Scientist: The site on TusB mixes exposed hydrophobic side chains with charges and amides. How can a nanobody cover the greasy parts while satisfying the polar groups beside them?

The target is: MLHTLHRSPWLTDFAALLRLLSEGDELLLLQDGVTAAVDGNRYLESLRNAPIKVYALNEDLIARGLTGQISNDIILIDYTDFVRLTVKHPSQMAW

The starting nanobody is: QVQLQESGGGLVQAGGSLRLSCAASGTILDSDRLGWYRQAPGKERELVAGISYLGSAKYADSVKGRFTISRDNAKNTVYLQMNSLKPEDTAVYYCAVVRNTYYYRVSDVDYWGQGTQVTVSS

Predicted structure:
Amino acid sequence: MLHTLHRSPWLTDFAALLRLLSEGDELLLLQDGVTAAVDGNRYLESLRNAPIKVYALNEDLIARGLTGQISNDIILIDYTDFVRLTVKHPSQMAW
Amino acid sequence: QVQLQESGGGLVQAGGSLRLSCAASGTILDSDRLGWYRQAPGKERELVAGISYLGSAKYADSVKGRFTISRDNAKNTVYLQMNSLKPEDTAVYYCAVVRNTYYYRVSDVDYWGQGTQVTVSS
């Protein structure tokens, strides 16, 4: 399953998101959700302990001026990669 | 640390083909982007092609339609298939790892290979 985070993690039930993650799930950070990818963010530590890959749309980072330090554990993607990720995961859940 | 070993370079006649390989060892991350760069005598090193973990490829205009980058994530190996080679493709070709960025600028490269010579005779 592909989980998508569209809002800043403090505006979302992030604890519920973490509890629903299973092995083989992936997380995509979009829009304001990309704020969870910034190095030093407390939500990032929780994601590092999860058994899943985390992606962030680079265009949303650029739009918010957040292209600084991004954690090594976050895979930066473009729109082409975004399409590939949605094809890989036909089941999706938005947060 | 990351170590990169290029292979597949050599001498080829114009119009010919070569396939470059680069085996990466050490700590390679899923977040790493892989690239091929080249440096001709007297010129600056330039991007040839780059590829993301999920397979999104970017090419220099001068090689578009002739070269194809691919990667095998299980083997931590990146390839460059070079078709329709021209004398101006003559250069040392370098494999590279780009970490923590979407961009493939030479200044963004974190690890370089030793390079492999490609020479295209007319």

Colleague: We can take it swap by swap, numbering each chain sequentially, without an antibody scheme. Every structure and binding outcome here is computed, not measured.

Scientist: The first variant is L29Q/Y53R. The binder's L29, in CDR1, rests on target N72, and its Y53, in CDR2, on target K53 and I75. True or false: predicted binding falls below the start's.

Colleague: True, it binds less well in the model, with no reliable pose. Arginine may repel K53, but either swap could be responsible.

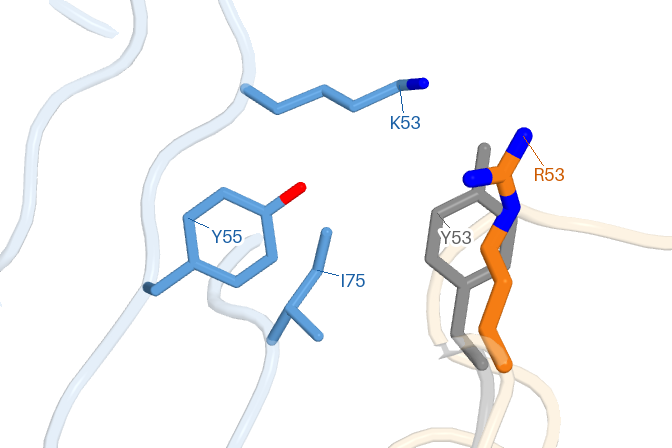
Y53R beside target K53, Y55 and I75, with the old side chain gray, the new one orange and target residues blue. The close-ups each come from a single predicted structure, whose polar contacts are dashed; some don't hold up in repeat predictions, and the text doesn't count them.

Scientist: In CDR3, Y102 lies against target N58 and D78, hydrogen-bonding to D78, while D108 has no lasting contact. Does Y102L/D108N sacrifice predicted strength?

Colleague: No, it improves, making this the incumbent. L102 keeps those neighbors and adds target L76, while N108 stays uninvolved. Binder R33 gains a salt bridge to D81, and Y53 a hydrogen bond to K53. Leucine may suit the hydrophobic strand, though neither swap is isolated.

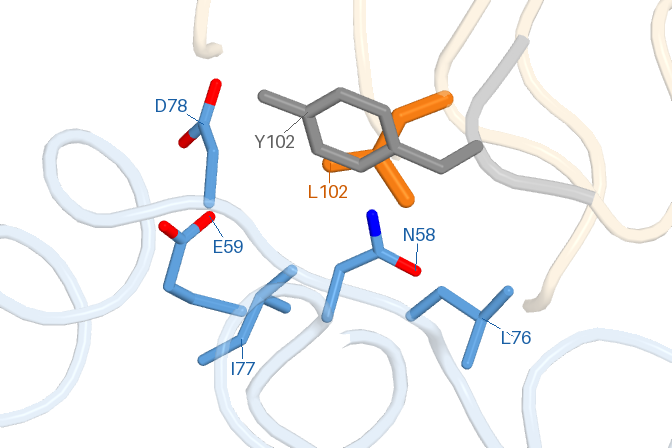
Y102L with target N58, L76, I77 and D78.

Scientist: So Y53 now hydrogen-bonds to target K53 and leans on K53 and I75. With Y53D as the only difference, would predicted binding stay the same?

Colleague: No, it would decrease. Aspartate forms a salt bridge with K53 but leaves I75. Elsewhere, small packing gains accompany lost contacts with target N72, T80 and R84. The charge pair apparently cannot replace the ring's coverage.

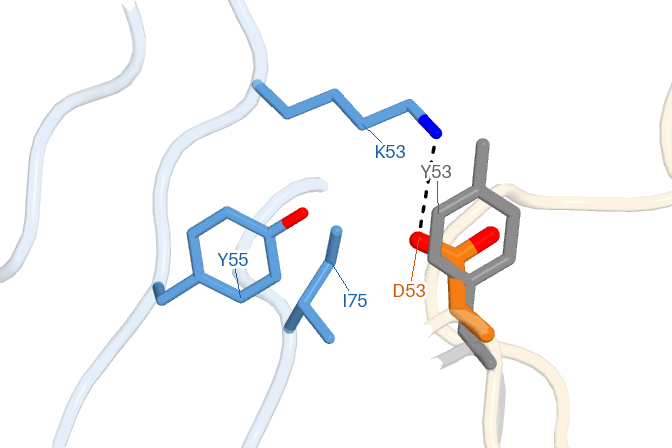
Y53D with target K53, Y55 and I75.

Scientist: In CDR2, L54 nestles against target Y55, D81 and L85, and G55's backbone hydrogen-bonds to R84. What happens with L54W/G55L?

Colleague: Predicted binding gets far weaker, with no convincing placement. Both swaps add bulk, plausibly crowding the loop against the target's helix.

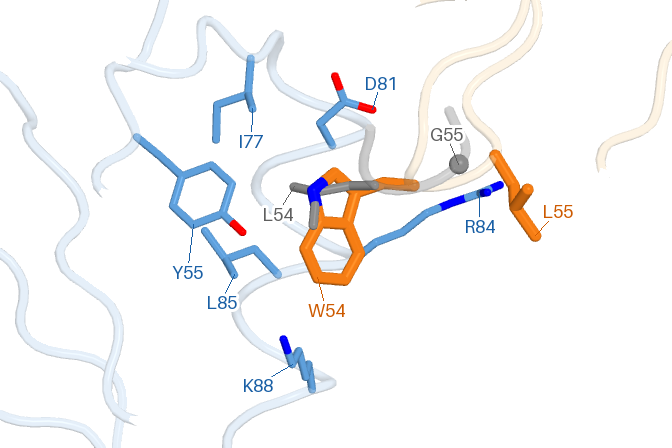
L54W/G55L with target Y55, I77, D81, R84 and L85.

Scientist: Your verdict on L54H/N100L: help, hindrance or neither? L54 has those same partners, and CDR3's N100 grazes target I70, S71, N72 and L76.

Colleague: A large predicted hindrance, leaving the pose uncertain. Histidine may be too polar for leucine's spot, and L100 gives up side-chain hydrogen bonding.

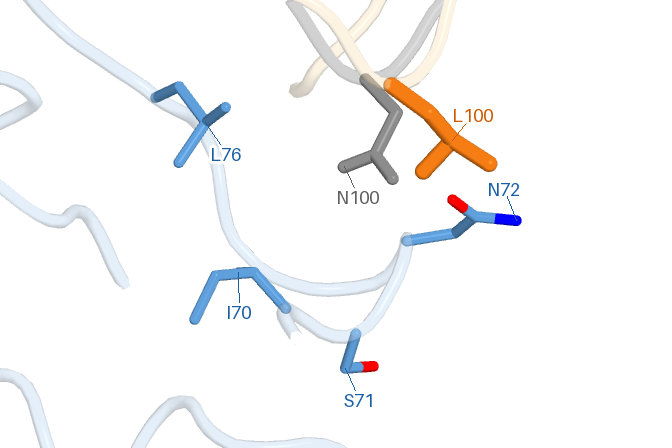
N100L, overlaid on the earlier design's pose, near target I70, S71, N72 and L76.

Scientist: CDR1's D30 forms a salt bridge with target K53 and touches I75, while CDR3's T101 brushes L76. True or false: D30Y/T101M lowers predicted binding.

Colleague: True, sharply, and no trustworthy pose emerges. Losing the charge opposite K53 is a plausible cause, but methionine could contribute.

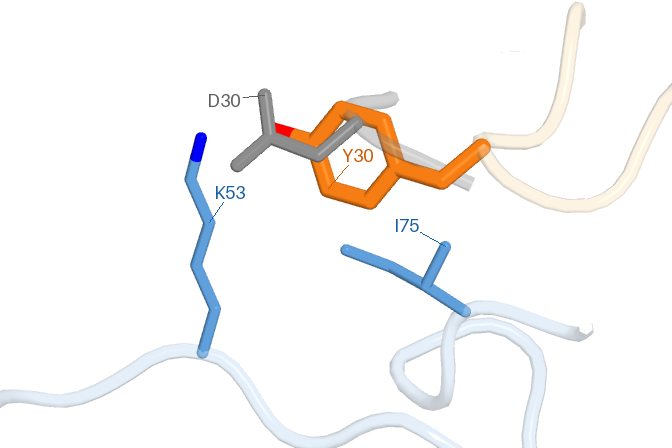
D30Y with target K53 and I75.

Scientist: L29 contacts target N72, and L102 contacts N58, L76 and D78. Does L29S/L102Y sacrifice predicted strength?

Colleague: Yes, heavily, and the model cannot settle on a complex. The start docks with Y102, so that tyrosine alone seems an incomplete explanation. Shrinking L29 may also matter.

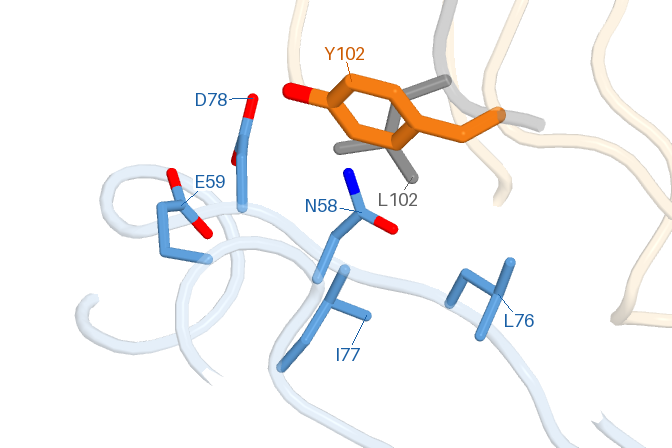
L102Y with target N58, L76, I77 and D78.

Scientist: Binder R33 hydrogen-bonds to target L76's backbone and pairs with D81. CDR2's S56 touches T80 and bonds to D81 through its own backbone. Would R33Y/S56H leave predicted binding the same?

Colleague: No, it would drop steeply, with no dependable pose. The rings may not fit there, though their effects cannot be separated.

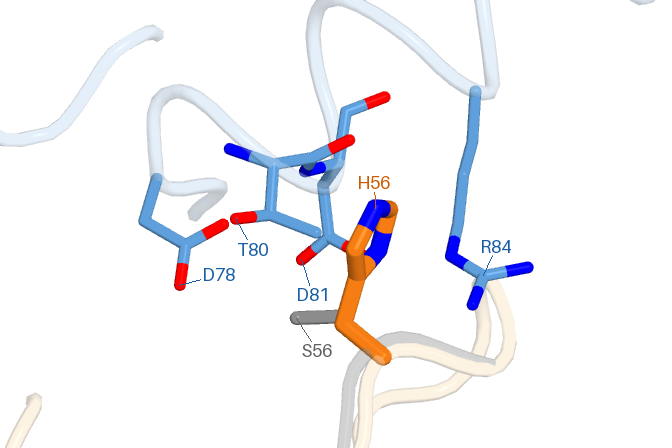
S56H, overlaid on the earlier design's pose, near target D78, T80, D81 and R84.

Scientist: What happens with R33V alone, at the CDR1 arginine holding target L76 and D81?

Colleague: Predicted binding improves, so this becomes the incumbent. Valine makes no persistent contact, but binder L54 and L102 both reach target I77. Removing a long, charged side chain may let the leucines close in, outweighing the lost polar bonds.

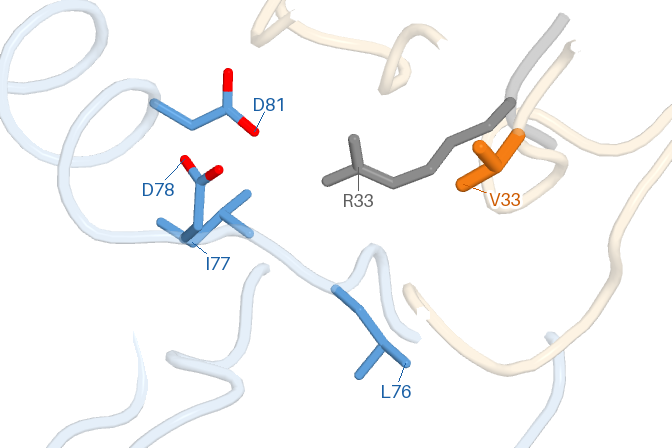
R33V with target L76, I77, D78 and D81.

Scientist: CDR1's S31 hydrogen-bonds to target N72's backbone, and G55's backbone to R84. Your verdict on S31T/G55T?

Colleague: A major hindrance in the prediction, with the docking unresolved. Threonine keeps serine's hydroxyl, but its branching could crowd either site or disfavor a backbone shape that glycine allows.

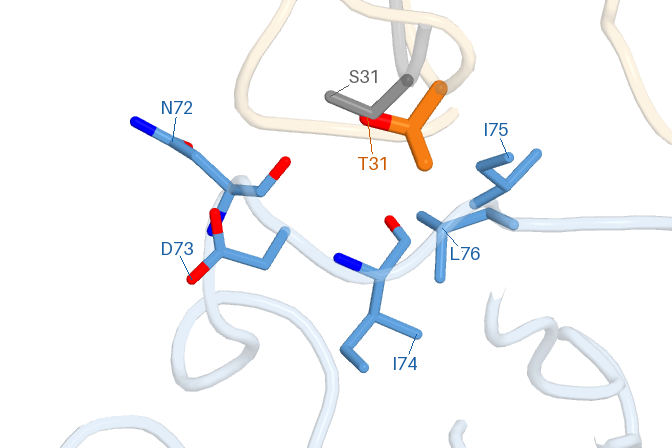
S31T, overlaid on the earlier design's pose, near target N72, I74, I75 and L76.

Scientist: L29 still rests on target N72. True or false: L29F is expected to bind less well than the incumbent.

Colleague: True. Phenylalanine still meets N72, and binder S31 now presses against it too, so the contacts don't explain the decline.

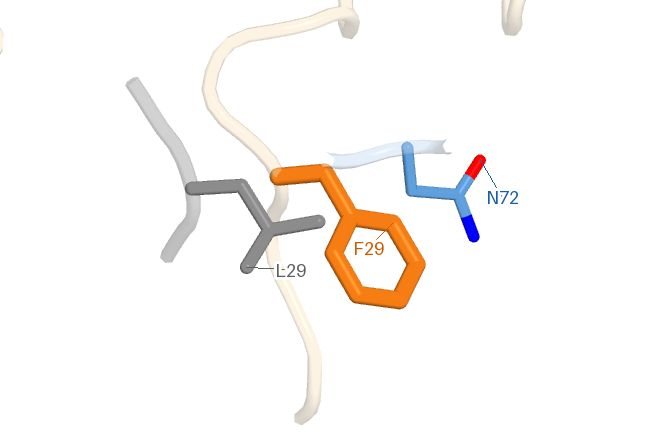
L29F beside target N72.

Scientist: In the incumbent, S56 hydrogen-bonds to target D78, alongside its T80 and D81 contacts. Does S56A sacrifice predicted strength?

Colleague: Yes, a great deal. Alanine preserves the T80 contact and the backbone bond to D81, but loses the bond to D78. Since only a hydroxyl is removed, that bond looks central.

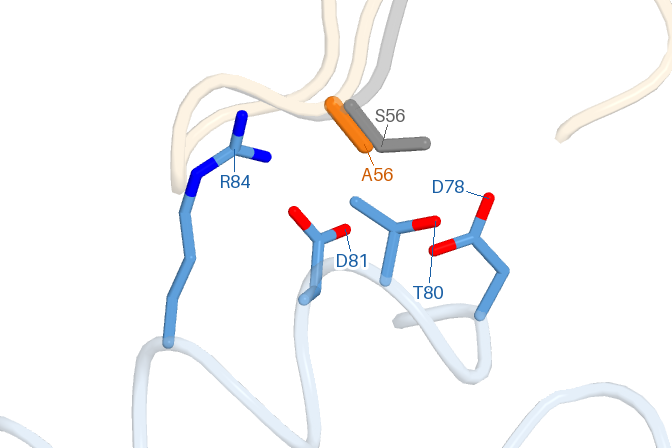
S56A with target D78, T80, D81 and R84.

Scientist: Take that same serine, plus CDR3's Y103, which just skims target I62. Would predicted binding hold steady with S56D/Y103F?

Colleague: No, it would fall a long way, without a credible pose. Aspartate would face the acidic D78 and D81, so repulsion is the likelier explanation, though the swaps come together.

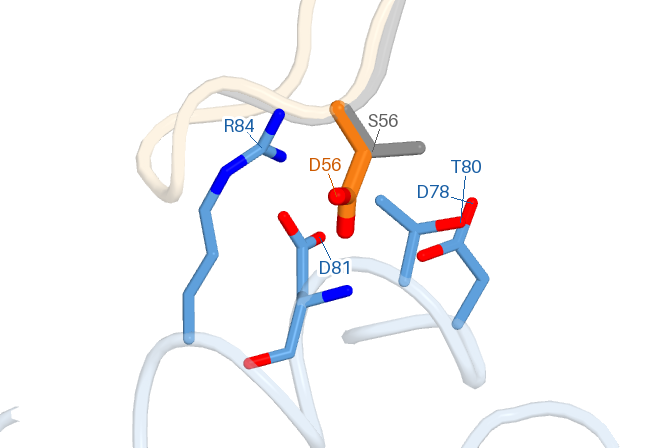
S56D, overlaid on the earlier design's pose, near target D78, T80, D81 and R84.

Scientist: N100 now lies against target N72 and hydrogen-bonds to it, while Y103 skims I62. What happens with N100S/Y103D?

Colleague: Computed binding improves, and this takes over as incumbent. S100 keeps the hydrogen bond with less bulk, and D103 has no stable partner. The smaller side chain may fit more easily, but neither swap can claim the credit.

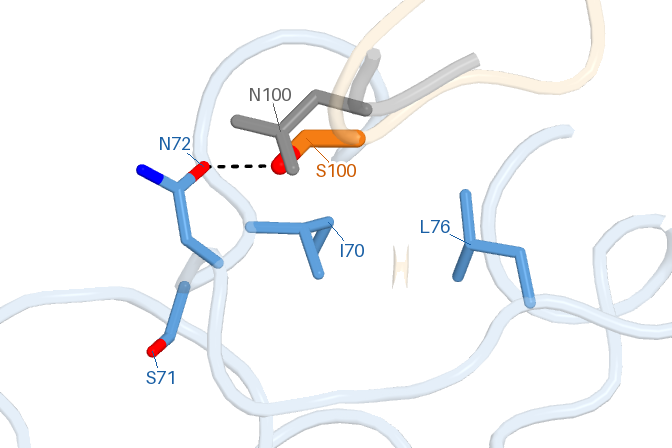
N100S with target I70, S71, N72 and L76.

Scientist: CDR3's R99 leans on target N72, and L102 on N58, L76 and I77. Is R99Y/L102F a help, a hindrance or neither?

Colleague: A severe predicted hindrance, with no clear binding mode. Phenylalanine may fit less snugly than leucine, or R99 may be hard to replace.

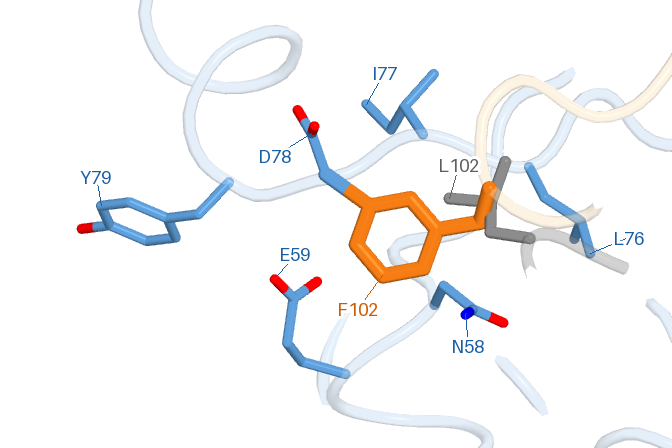
L102F with target N58, L76, I77 and D78.

Scientist: G55's backbone bonds to target R84, and T101 lightly touches L76. True or false: G55Q/T101I weakens predicted binding.

Colleague: True, greatly, and the pose is again doubtful. Every replacement of G55 fares badly, suggesting a tight turn, but each comes with another swap.

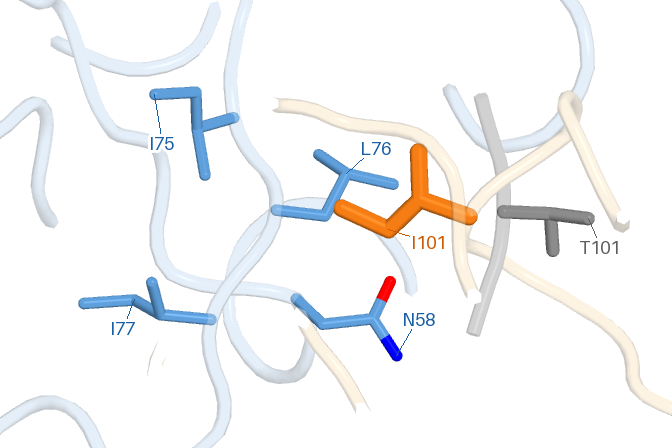
T101I, overlaid on the earlier design's pose, near target N58, I75, L76 and I77.

Scientist: Which design comes out best overall?

Colleague: The one carrying R33V/N100S/Y102L/Y103D/D108N. It is predicted to bind far better than the start, with a confidently modelled interface.

Its sequence is: QVQLQESGGGLVQAGGSLRLSCAASGTILDSDVLGWYRQAPGKERELVAGISYLGSAKYADSVKGRFTISRDNAKNTVYLQMNSLKPEDTAVYYCAVVRSTLDYRVSNVDYWGQGTQVTVSS

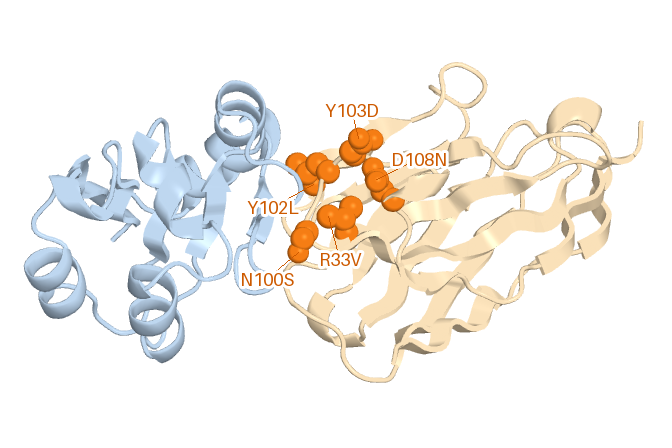
The final complex, with the target pale blue, the binder pale orange and side chains that differ from the start as orange spheres.

Scientist: So what does TusB want from a binder?

Colleague: The predictions favor leucines at binder positions 54 and 102, together covering target Y55, L76, I77 and L85, with a compact valine at 33. Around them, they favor S56's hydroxyl for target D78, S52 for D81, G55's backbone for R84, D30's charge for K53 and Y53's ring over I75. Target N72 is held by the small polar S31 and S100, flanked by L29 and R99.

Single swaps argue against losing the hydroxyl at 56, trading the ring at 53 for an acid, or putting phenylalanine at 29. More tentatively, paired swaps argue against added bulk at 54 to 56, aromatics at 102 and an acid facing D78 and D81.